The binder covered a mostly helical surface of an HPt domain-containing protein from Nitrospira. Leucine, methionine and phenylalanine side chains formed a nonpolar patch there, bordered by glutamates, arginines and smaller polar residues. The binder was a nanobody (VHH). All structures and binding outcomes described here were computed, not measured.

Target sequence: MSEYAAILDLPAALNRLDGDKELFLTLAGMFLERTVQDIVSIRAALDAHDLPRLAKEAHRLKGSAMEFCAAPMVEAAKQLEHSARSGVANDMSVLYGTMQQELDRLTTALEAIIHTGFPE

Starting nanobody: QVQLVESGGGLVQAGGSLRLSCAASGSISSSPNLGWYRQAPGKQRDFLAVIFPLGSTRYADSVKGRFTISRDNAKNTAYLQMNSLKVEDTAVYYCAALELDDGFHAYWGQGTQVTVSS

Predicted complex (target, then binder):
């Protein structure tokens, strides 16, 4: 049983990669390196009210989280993307906060898998 | 359009060394993630090493201490220094450019043969 099941569907993510655990760990490393700048870019777009850029950046993060089958993170990014496309500004700070929490959960799980290996 | 050109393969005696090169060009990010894989006949393709744009690296346990990946960002080229080669290192070696944007995409070279004789 995976202790990460509330964060990502690890069997499904591995299956998408034909069981290639080393590729999974490589993708995890790539994601971890990128997300620091992703958060900066999304925050900058939010602060500038640059809704097209916010939607683009949220969409990009959603797509990369789908590779890990991380449904909560995908949903959080999707909600922020949709809010930005609709122009409904009164809930974007809450949606950003939710996305940030889910990203922290995902990145923590990925770091743990990289450091300690796959759960048995 | 992404192009990957591998070079440096060949025949080497056990205990010897080879240095592989992989030049990436085309419609790829200006600083791609570059990796090396290998495939022996009848086996699955095995991960060997990856080098990230900022220079951090990741190695398969089977080659740690013997293989070293490096890069030249100005040329978008990765190198694999392979030392203390063994007969079981005989395989086709593939360069990969790995991107994670709004999804994962991998670009593969045609491969270069490495043959280690005893």
């Amino acid at each position: 049983m995976s202790e990460y099941a509330a964060i990502l569907d690890l069997p499904a993510a591995l299956n998408r990669l034909d069981g290639d655990k080393e590729l999974f760990l490589t993708l995890a490393g790539m994601f971890l390196e990128r997300t620091v700048q992703d958060i900066v870019s999304i925050r900058a777009a939010l602060d500038a009210h640059d809704l097209p850029r916010l939607a683009k950046e949220a969409h990009r993060l959603k797509g990369s989280a789908m590779e890990f089958c991380a449904a909560p993170m995908v949903e959080a990014a999707k909600q922020l993307e949709h809010s930005a496309r609709s122009g409904v500004a009164n809930d974007m700070s809450v949606l950003y906060g939710t996305m940030q929490q889910e990203l922290d959960r995902l990145t923590t799980a990925l770091e743990a898998i990289i450091h300690t290996g796959f759960p048995e | 359009q992404v192009q990957l050109v591998e070079s440096g393969g060949g025949l080497v005696q056990a205990g010897g060394s080879l240095r592989l090169s992989c030049a990436a060009s085309g419609s790829i990010s200006s600083s791609p993630n570059l990796g090396w894989y290998r495939q022996a006949p009848g086996k699955q393709r095995d991960f060997l090493a990856v080098i990230f744009p900022l220079g951090s690296t990741r190695y398969a346990d089977s080659v740690k201490g013997r293989f070293t990946i490096s890069r030249d960002n100005a040329k978008n080229t990765a190198y694999l220094q392979m030392n203390s080669l063994k007969v079981e290192d005989t395989a086709v070696y593939y360069c990969a450019a790995l991107e994670l944007d709004d999804g994962f995409h991998a670009y593969w070279g045609q491969g270069t043969q490495v043959t280690v004789s005893s």

Residues are numbered sequentially along each chain, not by an antibody scheme. In the starting design, which served as the first lead, CDR3 placed L98, L100 and F104 on the nonpolar patch around target M30, while its D101 paired with target R60. CDR2 lay along the target helix from E22 to E33. N33 of CDR1 also touched target M30, and framework F47 rested against target E22.

Introducing V to L at position 50 into the binder lowered its predicted affinity for the target. This CDR2 valine sat against target T26, and leucine did the same. The larger side chain gained no new partner, but the contacts did not otherwise explain the loss.

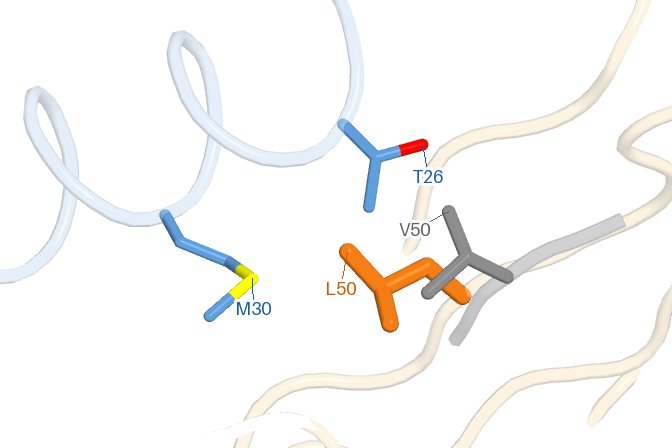
V to L at position 50 beside target T26 and M30, with the old side chain in gray, the new one in orange and target residues in blue. These views use one predicted model apiece and draw its polar contacts as dashes; the text goes by what most predictions agree on, which may be fewer bonds.

Carrying L to T at position 100, the binder was predicted to bind far worse than the current lead. The CDR3 leucine had nestled against target M30, F31 and S64, with a backbone hydrogen bond to target R34. The threonine design could not be placed reliably on the target. A short, polar side chain was probably a poor match for this largely nonpolar site.

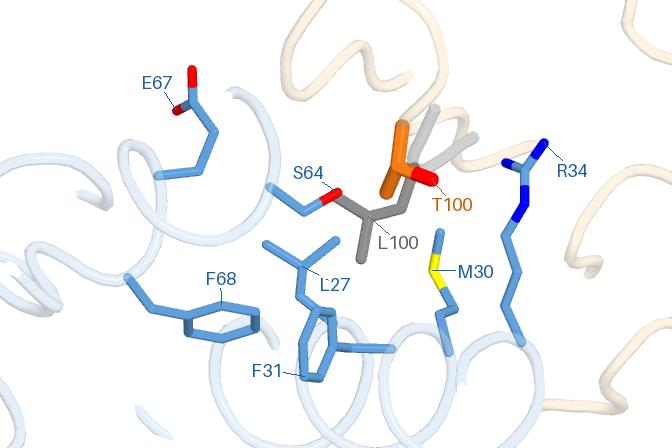
L to T at position 100 among target M30, F31, R34 and S64.

The sequence containing G to P at position 103 was modelled as binding much more loosely, with no dependable bound structure. The CDR3 glycine had only grazed target G63, S64 and E67, so there was little direct contact to lose. Proline restricts the backbone and may have prevented the loop from taking its binding shape.

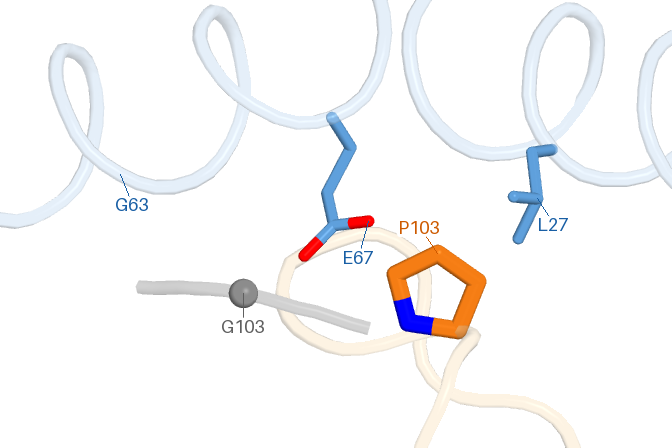
G to P at position 103, overlaid on the earlier design's pose near target L27, G63 and E67.

With L to I at position 100 in place, predicted binding fell. Isoleucine kept the leucine's contacts and also reached target E67 and F68, so touching more residues did not amount to a better fit. Its branch next to the backbone may have suited the site less well than leucine's more distant one.

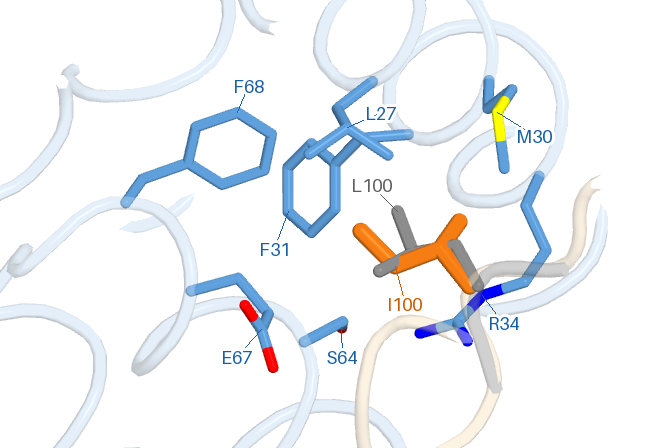
L to I at position 100 with target M30, F31, E67 and F68.

Introducing R to S at position 58, E to M at position 99 and D to Q at position 102 together sharply lowered predicted affinity. R58 in CDR2 had formed a salt bridge with target E22 and leaned on target L25. In CDR3, E99 had only brushed target M30, and D102 had skimmed the helix around target R60. No trustworthy complex emerged, and the loss could not be assigned to any one edit.

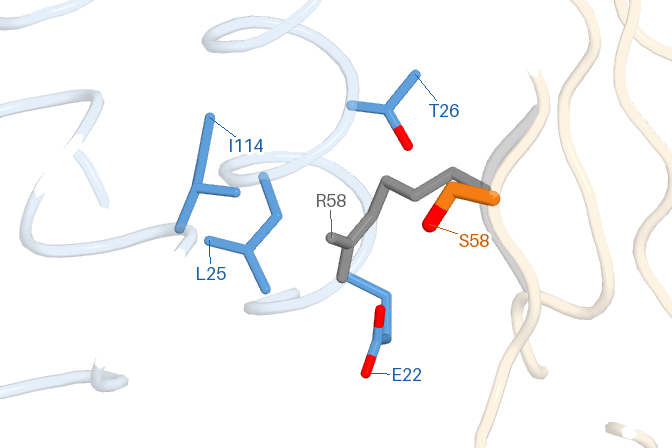
R to S at position 58, overlaid on the earlier design's pose near target E22, L25 and T26.

Carrying L to V at position 100, the binder was expected to bind far worse than the current lead, and its placement became uncertain. Valine is nonpolar but shaped much like threonine, so polarity alone could not explain the losses at this position. All three replacements branched next to the backbone and the two shorter ones fared worst, suggesting that both reach and shape mattered.

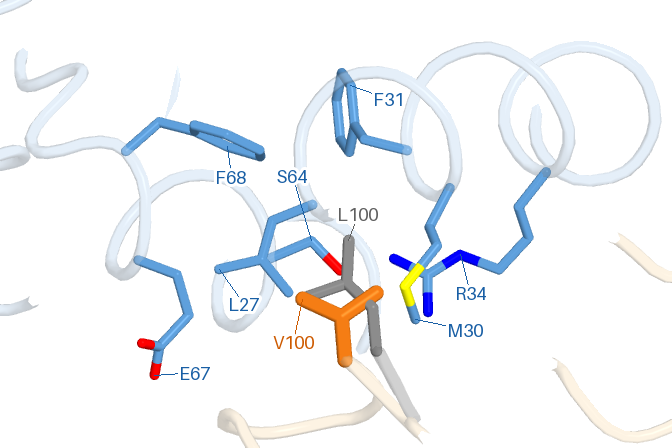
L to V at position 100 facing target L27, M30, F31 and S64.

The sequence containing L to F at position 98 was predicted to bind more tightly and became the current lead. Leucine at this CDR3 position had touched only target M30, whereas the ring spanned target L23, T26 and M30, probably covering the patch more fully. Elsewhere, binder L100 reached target L27, and binder R58 gained hydrogen bonds to target T26 and the backbone of target E22. Binder V50 lost contact with target T26, and binder D101 stopped packing against target R60 but kept the salt bridge.

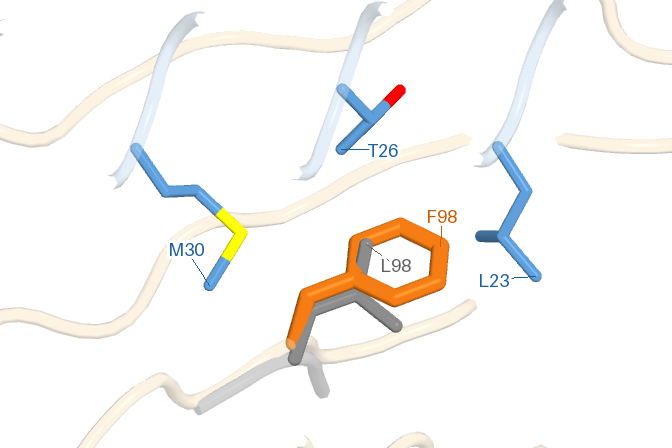
L to F at position 98 with target L23, T26 and M30.

With L to Y at position 54, R to K at position 58 and D to A at position 101 in place, predicted binding fell steeply, leaving no reliable bound arrangement. L54 in CDR2 had rested on target E33. Lysine kept the charge of binder R58 but had less capacity for hydrogen bonding, and alanine removed the carboxylate that paired with target R60. The design did not separate these effects.

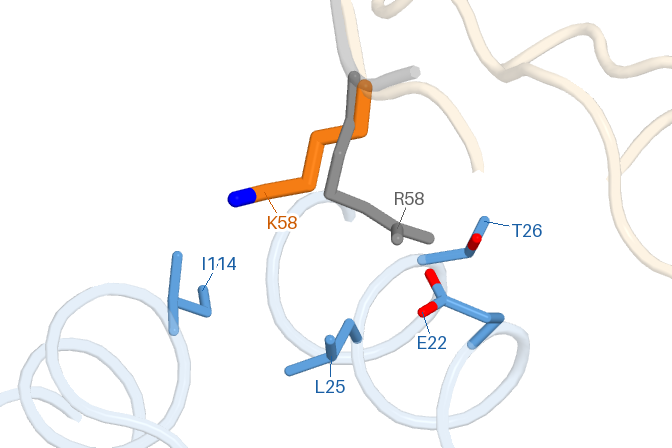
R to K at position 58 near target E22, L25 and T26.

Introducing F to L at position 52 lowered the computed affinity. The CDR2 ring had stretched across target T26, G29, M30 and E33, of which leucine retained only G29 and E33. Binder F104 also lost target M30, although binder D102 gained contact with target R60. A glycine leaves a shallow spot on a helix, and a flat ring probably covered the area around target G29 better.

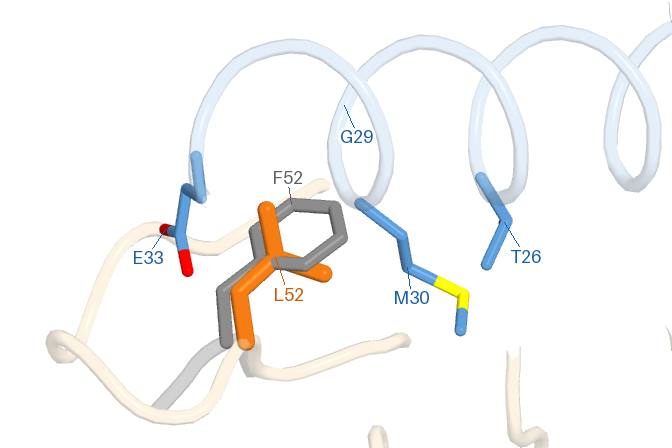
F to L at position 52 along target T26, G29, M30 and E33.

Carrying S to R at position 56, the binder was predicted to bind like the current lead, and the edit was not kept. The CDR2 serine had hydrogen-bonded to target E33, while arginine made only glancing contact with it. The opposite charges formed no salt bridge, and the original hydrogen bond appeared dispensable.

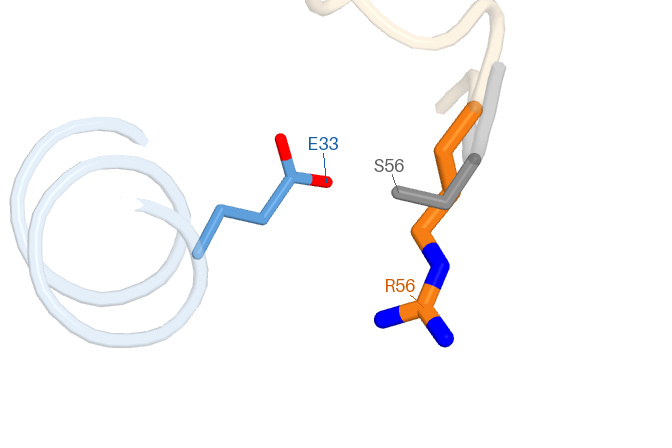
S to R at position 56 beside target E33.

The sequence containing D to W at position 101 bound more loosely in the prediction. The backbone hydrogen bonds to target R34 and S64 survived, and tryptophan lay against target R60, but the salt bridge was gone. An aromatic ring apparently could not replace a negative charge beside that arginine.

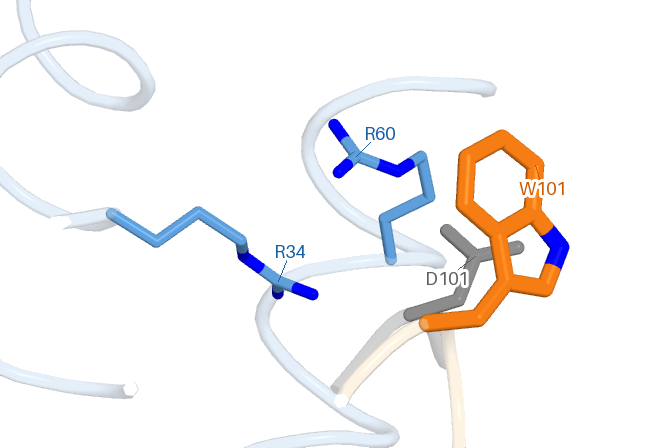
D to W at position 101 with target R34 and R60.

With P to S at position 53, L to Y at position 54 and A to E at position 106 in place, predicted binding rose, and all three edits passed into the current lead. In CDR2, serine gave up the proline's faint contact with target E33, while tyrosine packed against that glutamate as leucine had. In CDR3, E106 just reached target L23, where alanine had made no lasting contact. These small changes neither explained the gain nor singled out an edit.

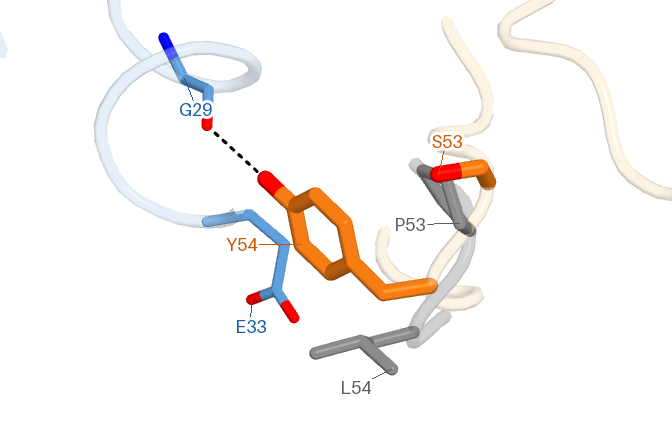
L to Y at position 54 and P to S at position 53 near target G29 and E33.

Introducing F to D at position 104 greatly lowered predicted affinity, and the binder found no well-defined position. The CDR3 ring had packed among target L17, L23, L27, M30 and E67, with a backbone hydrogen bond to the last. Aspartate removed that nonpolar bulk and would have put a negative charge among leucines and beside a glutamate, both likely penalties.

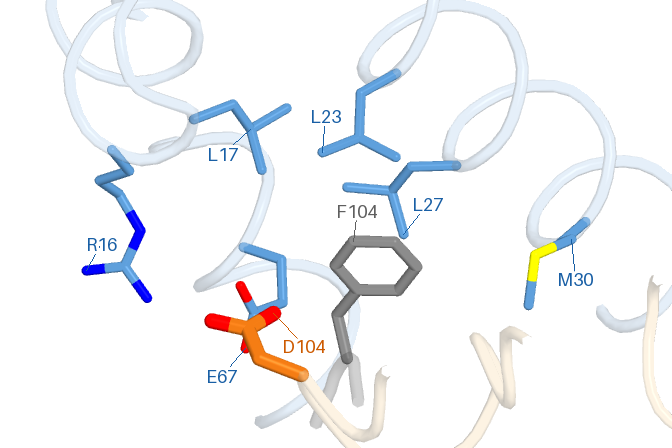
F to D at position 104, overlaid on the earlier design's pose among target L17, L23, L27 and E67.

Carrying L to F at position 100, D to E at position 102 and F to L at position 104, the binder was predicted to bind far worse than the current lead. Binder F100 traded target L27 for target E67 and F68 and made a backbone hydrogen bond to target R34. Binder E102 settled against target H59 and R60, which aspartate had only skimmed. Binder L104 touched target L27 alone, losing the ring's other contacts and the backbone hydrogen bond. That retreat was a plausible cause, though none of these edits was tested alone.

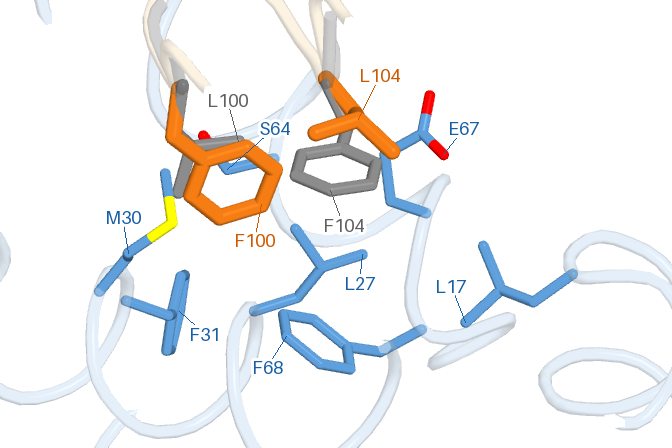
L to F at position 100 and F to L at position 104 with target L17, L27, M30, F31 and E67.

The sequence containing Y to F at position 54 bound with about the same predicted tightness, so tyrosine stayed. Either ring rested on target E33, and the new design added backbone hydrogen bonds to it from binder S53 and F54. These brought no net benefit, and the tyrosine hydroxyl did not seem essential.

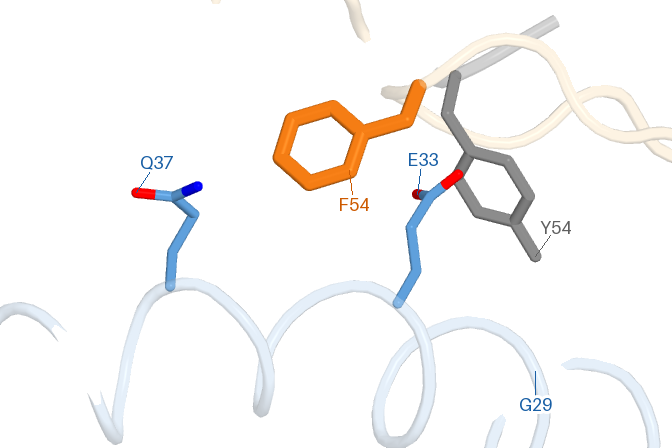
Y to F at position 54 near target G29, E33 and Q37.

With F to P at position 104 in place, predicted binding fell sharply and no credible complex was obtained. Proline is too compact to span the target leucines as the aromatic ring had. It also constrains the loop and lacks a backbone NH, which may have disrupted the hydrogen bond to target E67.

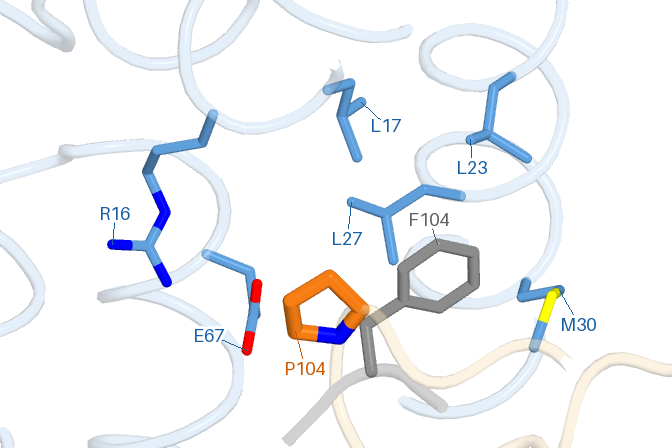
F to P at position 104, overlaid on the earlier design's pose among target L17, L23, L27 and E67.

Introducing R to I at position 58 raised predicted affinity, and this design became the current lead. Isoleucine kept the packing against target L25 but gave up the salt bridge and hydrogen bonds involving target E22 and T26. Framework Y37 gained a hydrogen bond to target D20, binder V50 returned to target T26 as binder F98 left it, and binder D102 packed against target R60. The arginine's polar bonds were evidently not required, and the gain may have come from a better nonpolar fit or from the adjustments elsewhere.

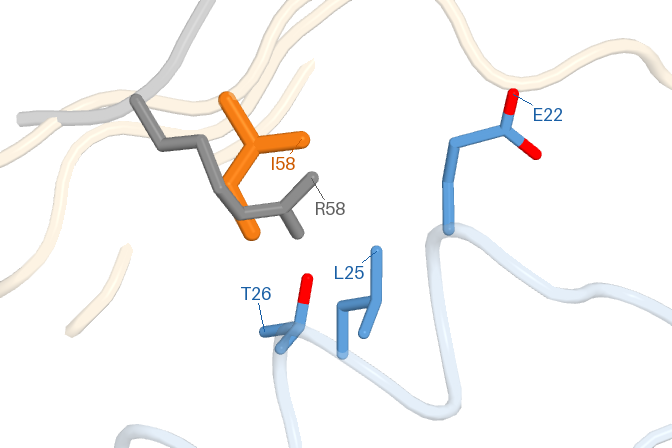
R to I at position 58 with target E22, L25 and T26.

Carrying G to K at position 103, the binder was expected to bind like the current lead, and glycine was retained. Both residues scarcely touched target E67, though binder D101 lost its backbone hydrogen bond to target S64. Tolerance of a long side chain suggested that proline's earlier penalty arose from its backbone constraints rather than its size.

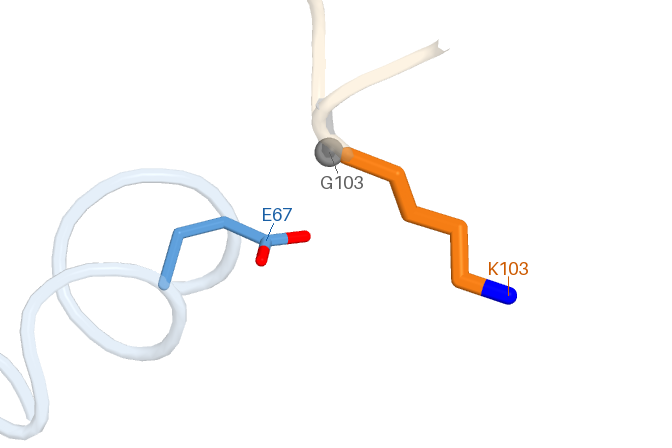
G to K at position 103 beside target E67.

The best design overall combined L to F at position 98, P to S at position 53, L to Y at position 54, A to E at position 106 and R to I at position 58. It was predicted to bind far better than the starting nanobody, and its interface was modelled with confidence.

Final nanobody: QVQLVESGGGLVQAGGSLRLSCAASGSISSSPNLGWYRQAPGKQRDFLAVIFSYGSTIYADSVKGRFTISRDNAKNTAYLQMNSLKVEDTAVYYCAAFELDDGFHEYWGQGTQVTVSS

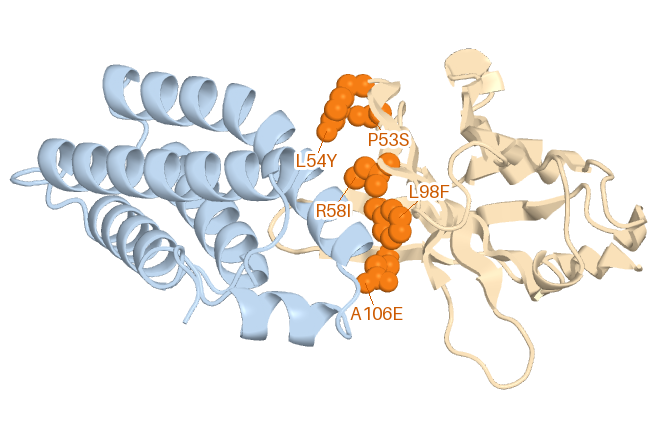
The whole final complex, with the target in pale blue, the binder in pale orange and side chains that differ from the start as orange spheres.

Taken together, the predictions favored large nonpolar CDR3 side chains over the patch formed by target L17, L23, L27, M30 and F31: phenylalanine at binder positions 98 and 104, and leucine at 100. Beside that patch, they favored aspartate at binder position 101, paired with target R60. In CDR2 they preferred an aromatic ring at 52, over target G29 and M30, and isoleucine at 58, against target L25, even at the cost of a salt bridge. There was more latitude at binder positions 54, 56 and 103, which accepted phenylalanine, arginine and lysine respectively.

The binder changes that the predictions argued against were short or beta-branched residues at 100, proline at 103 or 104, a negative charge at 104, leucine at 50 or 52, and loss of the acid at 101. Added contacts alone were a poor guide to predicted binding, which seemed to depend more on how well each side chain's shape fitted the nonpolar surface.